The target is a fibrillin from cyanobacteria, or possibly one domain of it, and the binder is a 90-residue minibinder.

Target sequence: MGQIYQCIRVDEAKLYNIAEIVGVPLLEGIVSIAAKFEATSDKRVQVQFERSIAGLQRVLGYQSPNKLIKDIETGKKFFPLDFNIKPREQPAWLEITYLDEDLRIGRGSEGNVFVLAKEKKS

Starting binder sequence: DPDFNLKSEEEKYLFVFKVRFLIKQGATEAAKDLLRDYAEKYVSEDKPFVVEFTMDGNTYSLYIYKENGEYYAIIRRENENGVEEYFYKV

In silico complex, binder last:
Amino acid sequence: MGQIYQCIRVDEAKLYNIAEIVGVPLLEGIVSIAAKFEATSDKRVQVQFERSIAGLQRVLGYQSPNKLIKDIETGKKFFPLDFNIKPREQPAWLEITYLDEDLRIGRGSEGNVFVLAKEKKS
Amino acid sequence: DPDFNLKSEEEKYLFVFKVRFLIKQGATEAAKDLLRDYAEKYVSEDKPFVVEFTMDGNTYSLYIYKENGEYYAIIRRENENGVEEYFYKV
């Protein structure tokens, strides 16, 4: 398994989690999930999952998280591994349990824990 | 409705990773929907769907079967540290 990214588009209230699969020829590619989010308190965000895309590199042509997100936002279809997710009656949530300028730790509604380091852009 | 038909071993492995990723991201109901969509197309009481492979010291498996008119799935990873297993009616 390669890197896992969470990319947040604040203006659009969207987030994208992308996991890269590396180190196995012919299996290299990505799995991803896209969601909308809404802050419900200072520490809690509701998350509504919308779409999951998975694909092998040789079929998908994956270049980067930013390029993939741009393609999703412009309406590109990712046949055949493009899966729309049914809205949940009760959305998932993420509670931020630690935050500083370099690190965020969160706890999800299913008991999952997320530890994320901020990636420097420049 | 996905058109992914799982013809190759690589597509089957990717499917296992997709299911596991959805669960780990907290999208378990979406994972169940995906599993049921595939089960309805490919699984019968006489013909379960089975994927098993080893990668980097991890043995991954996905078993989807039909019993008494209902679909079930087992998603498993085993390594030197133990077993992680999810079992759902889908």

The site spans several target strands, a helical patch at Leu26 and Leu27, and neighbouring loops. All structures and effects described here are computational predictions, judged at the interface rather than measured. Mutations always refer to the binder, and each variant is built on the best design so far, called the parent.

## Variant 1: A27L/L34V/R36K

Relative to the parent, A27L/L34V/R36K makes the predicted interaction weaker. In a binder loop, Leu27 keeps alanine's contact with target Phe49 and adds target Ile33. Val34 still meets target Phe83, and position 36 stays unengaged. However, binder Thr28 loses its hydrogen bond to target Glu110, which may offset the added packing.

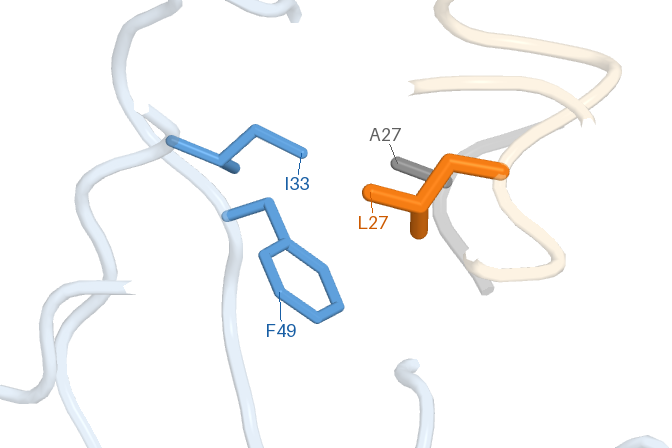
A27L beside target Ile33 and Phe49, with the old side chain gray, the new one orange and target residues blue. These views use one predicted model apiece and draw its polar contacts as dashes; a bond that most other predictions lack is treated as absent in the text.

## Variant 2: Y13M/A27F/M55L

The Y13M/A27F/M55L change is predicted to hurt binding severely. In the parent, these positions touch target Leu27, Phe49 and Val24, respectively. The variant cannot be placed reliably on the target, so no single mutation can be blamed.

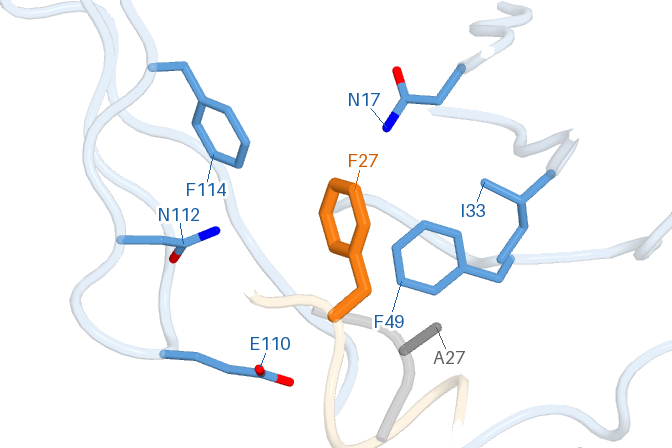
A27F with target Ile33, Phe49 and Glu110.

## Variant 3: F4L/Y13V/L22H

Against the target, the F4L/Y13V/L22H form is expected to perform worse than the parent. His22 keeps leucine's contact with target Ile33 and adds a hydrogen bond to target Ser52, while Val13 still reaches target Leu27. Leu4, though, loses phenylalanine's hold on target Leu81. The new bond may not repay the lost hydrophobic packing.

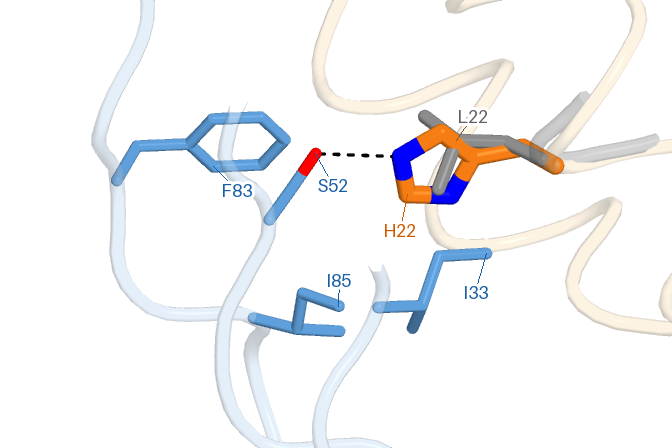
L22H with target Ile33 and Ser52.

## Variant 4: F4W/A27L/M55F

F4W/A27L/M55F makes the modelled interaction far weaker. It enlarges the side chains facing target Leu81, Phe49 and Val24, and no dependable binding arrangement emerges. Crowding is possible, but Leu27 was accommodated in variant 1, so it is unlikely to be the whole cause.

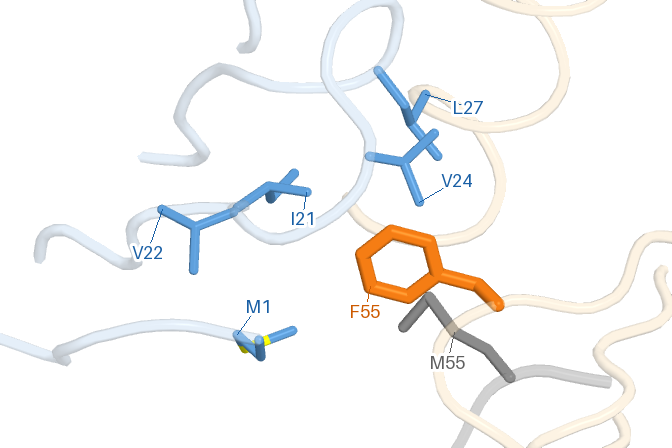
M55F with target Ile21, Val24 and Leu27.

## Variant 5: F4Y/L14F/F21W

The F4Y/L14F/F21W change greatly harms predicted binding. Besides altering the ring that meets target Leu81, it enlarges two residues on the binder's first helix: Leu14, over target Ala54, Gly55 and Leu56, and Phe21, over target Ala19 and Val31 to Ile33. The variant's position is uncertain, perhaps because these patches lack room for bigger groups.

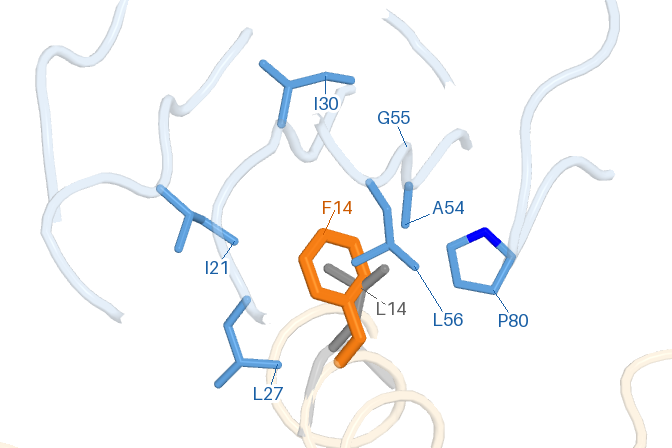
L14F with target Ala54, Gly55 and Leu56.

## Variant 6: A27G/A30Q/D33N

The A27G/A30Q/D33N form is computed to perform far worse than the parent, with no trustworthy placement. Gly27 removes the methyl group that met target Phe49, and Gln30 puts a polar group where alanine met target Ile85. Either could matter more than replacing Asp33, which only grazed the target.

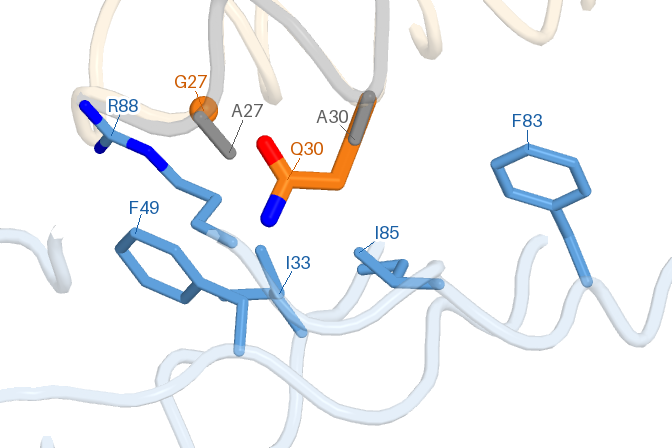
A30Q and A27G overlaid on the parent's pose, with target Phe49, Phe83 and Ile85.

## Variant 7: L14R/Q25R/R36E

L14R/Q25R/R36E makes the predicted interaction much weaker, and the model finds no convincing complex. Arg14 brings charge to a largely nonpolar patch, a plausible penalty. Arg25 replaces a glutamine that hydrogen-bonded to target Asn17, while Glu36 reverses a charge with no lasting target contact.

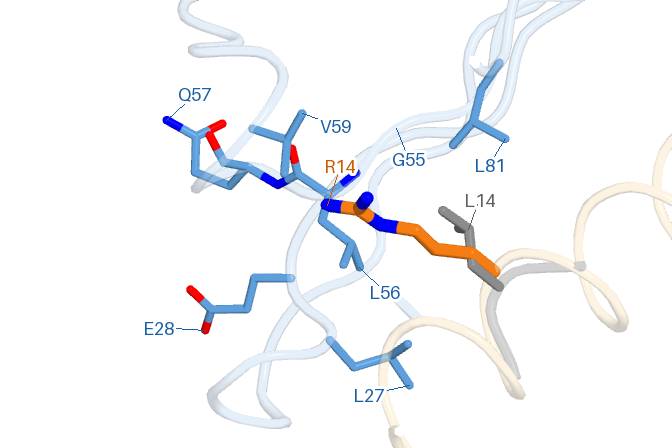
L14R overlaid on the parent's pose, with target Gly55, Leu56 and Leu81.

## Variant 8: E10V/A27N/M55W

The E10V/A27N/M55W change is expected to hurt binding badly. It shortens the side chain against target Leu26, puts an amide by target Phe49 and adds bulk by target Val24. Without a reliable structure, contacts cannot explain the loss.

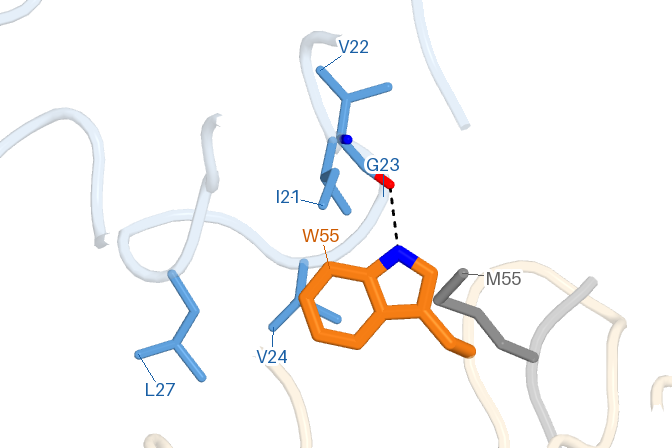
M55W with target Ile21, Val24 and Leu27.

## Variant 9: K18Y/F21Y/T28V

The K18Y/F21Y/T28V form is predicted to outperform the parent. On the first helix, Lys18 touched target Ser52 and Ala54. Tyr18 hydrogen-bonds to Ser52 and spreads over target Val31, Ile53, Ala54, Leu81 and Phe83, as suits a ring with a polar tip. Tyr21 bonds to the backbone of target Asn17, while Val28 trades threonine's bond to target Glu110 for packing. Tyr18 is a plausible contributor, but is not tested alone. This variant becomes the parent.

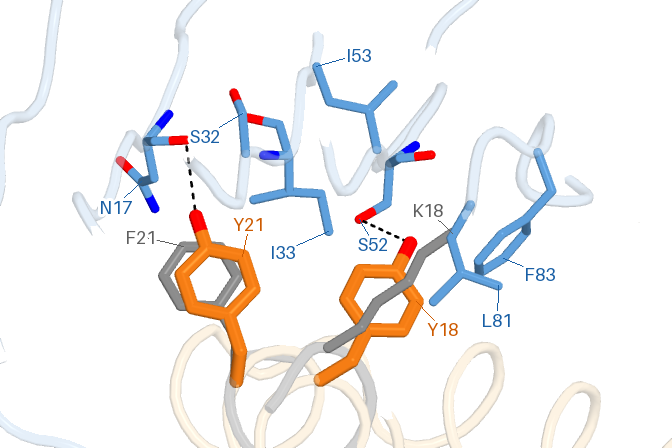
F21Y and K18Y with target Asn17, Ser52, Leu81 and Phe83.

## Variant 10: F17Y/A30L

F17Y/A30L makes the modelled interaction neither stronger nor weaker. Tyr17 gains target Ile21, and Leu30 adds target Phe83 to alanine's contact with Ile85. Meanwhile, binder Tyr21 loses target Ile33 and binder Leu22 loses target Phe83. Packing seems merely redistributed, and the parent stays.

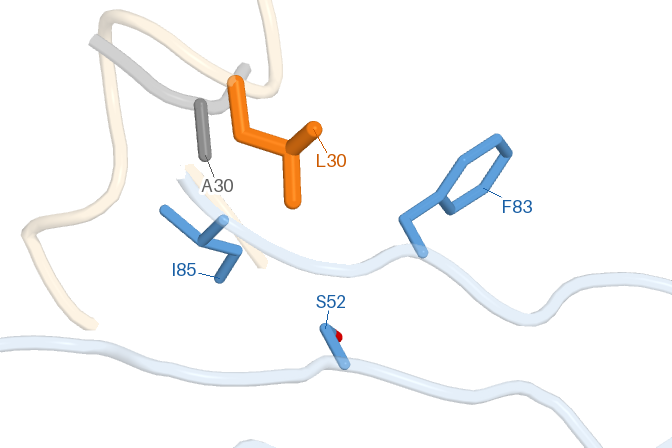
A30L with target Phe83 and Ile85.

## Variant 11: L34R

The L34R change helps predicted binding. In this parent, Leu34 on the second helix has no persistent target contact, whereas Arg34 lies against target Phe83. Arginine's length and flat, charged tip may suit that aromatic ring. Binder Phe4 also gains target Phe83, and binder Leu14 regains target Ala54 and Gly55, so some benefit may be indirect. L34R is carried forward.

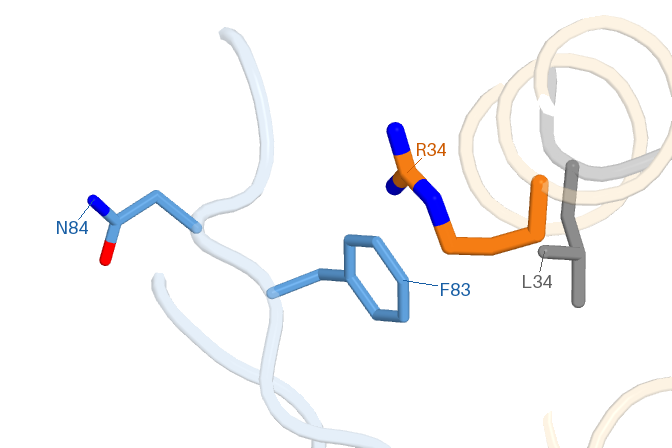
L34R with target Phe83 and Asn84.

## Variant 12: K24E/Q25E

The K24E/Q25E form is expected to perform on a par with the parent. Position 24 bonds to target Asn112 through its backbone, which the new side chain leaves intact. Glu25, like glutamine, hydrogen-bonds to target Asn17. With both bonds preserved, the charge changes seem to matter little, and neither is kept.

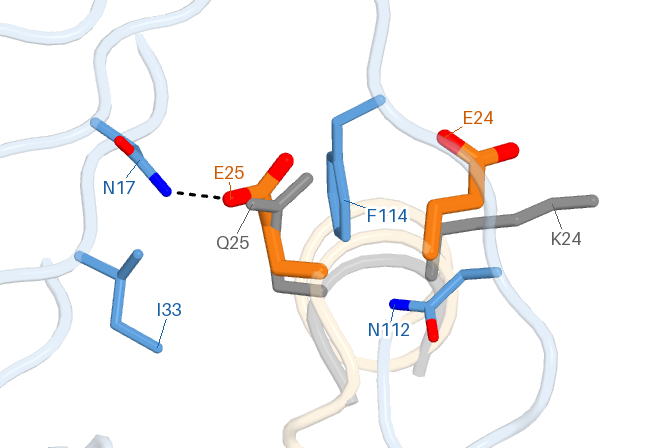
Q25E and K24E with target Asn17 and Asn112.

## Variant 13: D3V/Y21F

D3V/Y21F makes the predicted interaction stronger. Asp3 only brushed target Phe79, and Val3 has no stable contact. Restoring Phe21 gives up the bond to target Asn17 but keeps the ring on target Ala19 and Val31 to Ile33. Binder Leu22 also gains target Ile33. The contacts do not clearly explain the improvement, but the hydroxyl appears dispensable. Both mutations join the parent.

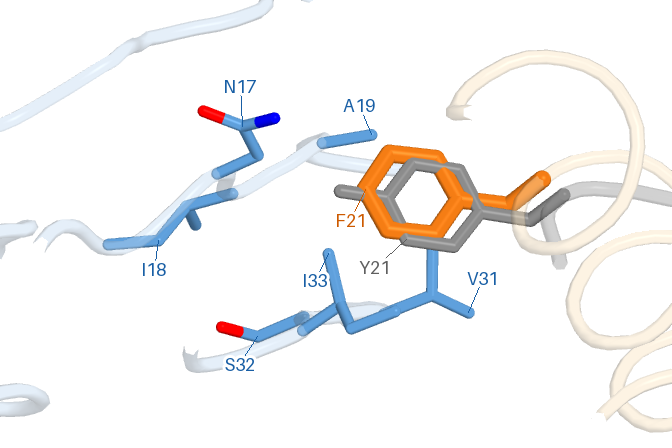
Y21F with target Asn17, Ala19, Val31 and Ile33.

## Variant 14: A27K

The A27K change sharply damages predicted binding, leaving no credible placement. Here the cause is isolated: a long, charged lysine replaces the alanine against target Phe49. Since Leu, Phe, Gly and Asn here also appeared only in poorer variants, this spot may prefer a small nonpolar side chain.

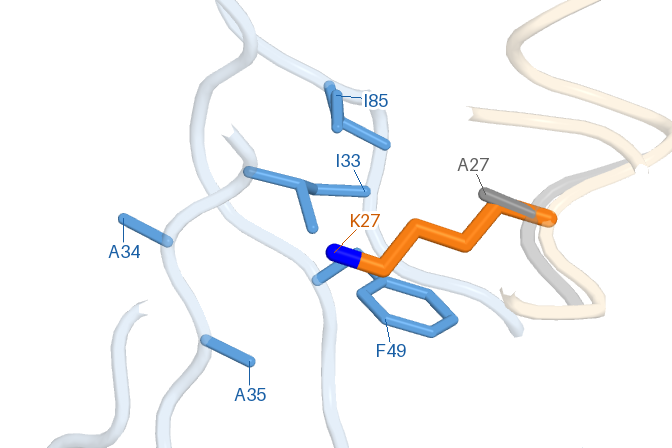
A27K overlaid on the parent's pose, with target Ile33, Phe49 and Ile85.

## Variant 15: P2I/R34K/M55Y

The P2I/R34K/M55Y form is computed to perform far worse than the parent. Ile2 gains a backbone hydrogen bond with target Asp82, and Lys34 still meets target Phe83. Tyr55, on a strand, leaves target Gly23 and Leu27 for Val24 and bonds to the target backbone at Met1 and Val22. Binder Phe4, Glu10 and Leu14 each lose packing, though that hardly explains so large a drop.

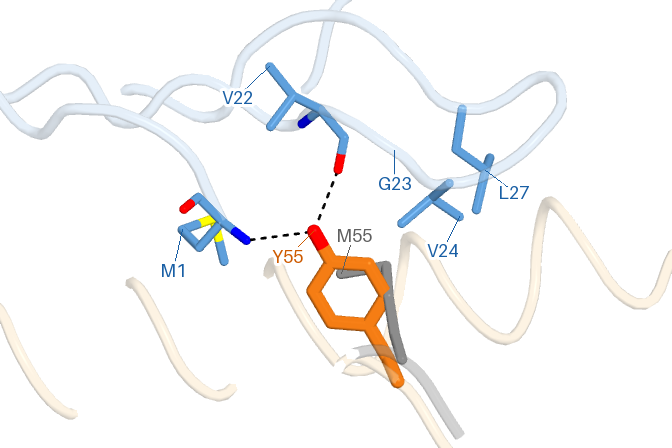
M55Y with target Met1, Val22 and Val24.

## Variant 16: F21L/M55V

F21L/M55V makes the modelled interaction weaker. Leu21 keeps most of phenylalanine's partners but no longer reaches target Asn17. Val55 touches target Val24 instead of Gly23 and Leu27. Either smaller side chain may cover the surface less well.

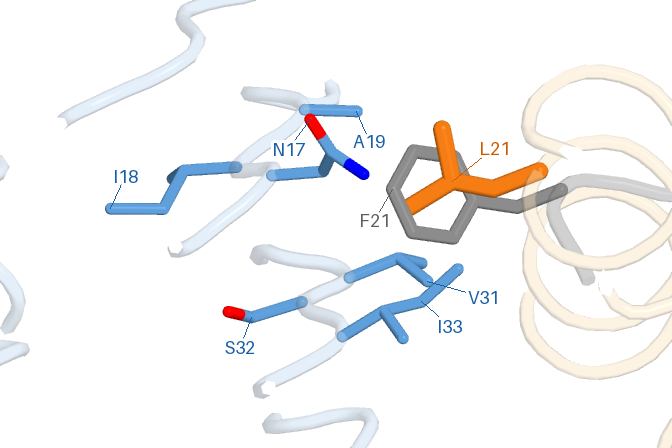
F21L with target Asn17, Ala19, Val31 and Ile33.

## Variant 17: L14V/Y18L/L22I

The L14V/Y18L/L22I change is predicted to hurt binding greatly, and the complex becomes uncertain. Leu18 lacks the ring that covered target Ala54 and Leu81 and the hydroxyl that could bond to target Ser52. Val14 and Ile22 replace contacting leucines with beta-branched residues, which generally suit helices less well.

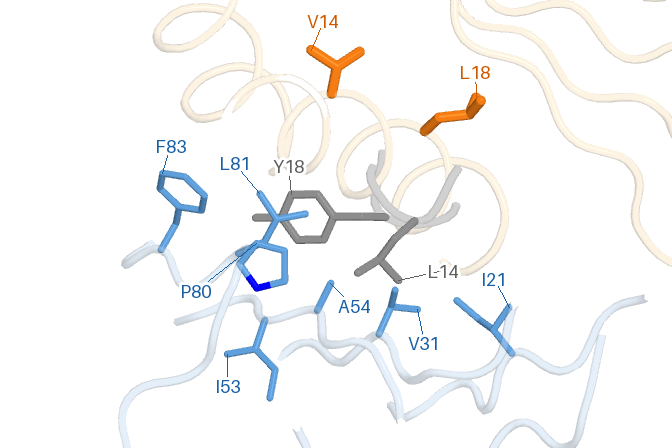
L14V and Y18L overlaid on the parent's pose, with target Ala54, Pro80 and Leu81.

## Variant 18: D33E

The D33E form is expected to perform about as well as the parent. Asp33 has no consistent target contact, and the longer glutamate only skims target Lys86. Opposite charges this loosely paired probably offer little, and the parent is unchanged.

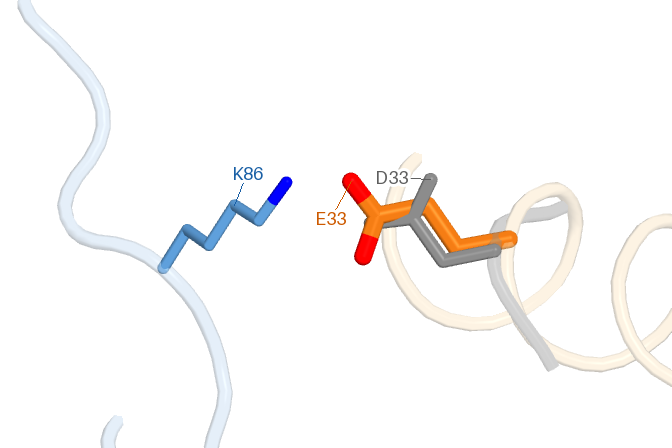
D33E with target Lys86.

## Variant 19: F17L/K24M/V28T

F17L/K24M/V28T makes the predicted interaction stronger. Leu17 keeps target Ile21 and Leu27 while giving up target Met1, which binder Met55 now touches. Met24 loses the backbone bond to target Asn112. The restored Thr28 hydrogen-bonds to target Glu110 through both side chain and backbone, plausibly suiting that acidic residue better than valine does. The mutations are not separated, and all are kept.

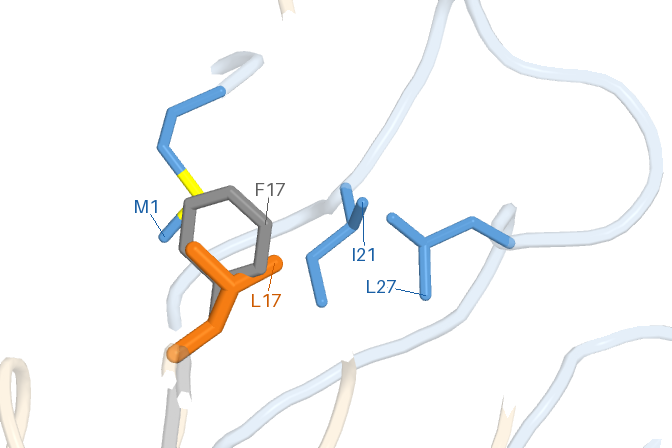
F17L with target Met1, Ile21 and Leu27.

## The resulting design

Variant 19 is the best overall. It differs from the start by D3V/F17L/K18Y/K24M/L34R, and is predicted to bind far better, with a confidently modelled interface.

Final binder sequence: DPVFNLKSEEEKYLFVLYVRFLIMQGATEAAKDRLRDYAEKYVSEDKPFVVEFTMDGNTYSLYIYKENGEYYAIIRRENENGVEEYFYKV

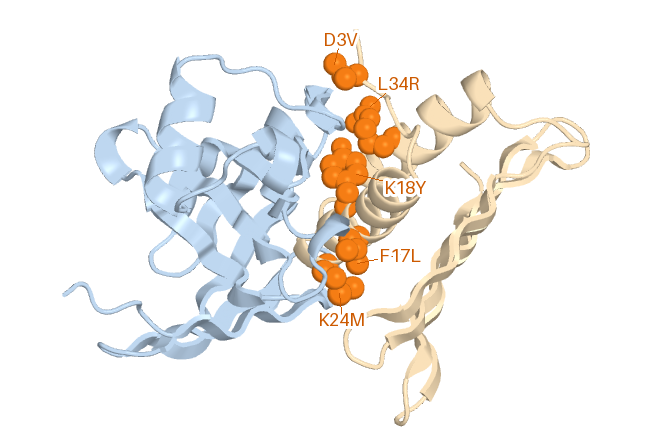
The final complex, with the target pale blue, the binder pale orange and side chains that differ from the start as orange spheres.

## What this target wants

The predictions favor a mostly hydrophobic first helix laid across the target's strands. On the binder, that means leucine at 14 over target Ala54 to Leu56, tyrosine at 18 bonding to target Ser52, and phenylalanine at 21 over target Ala19 and Val31 to Ile33. Leucines at 17 and 22 extend this face to target Ile21 and Ile33.

Around it, the predictions favor binder Phe4 against target Leu81 and Phe83, binder Arg34 against target Phe83, and a small Ala27 against target Phe49. Polar partners fit the edges: binder Gln25 or Glu25 for target Asn17, and binder Thr28 for target Glu110.

Avoid lysine at binder position 27, and be wary of other replacements there. Changing Leu14 or Met55 also accompanied poorer predictions every time, though always alongside other mutations. Extra hydrogen bonds offer no assured gain, especially when hydrophobic packing is lost.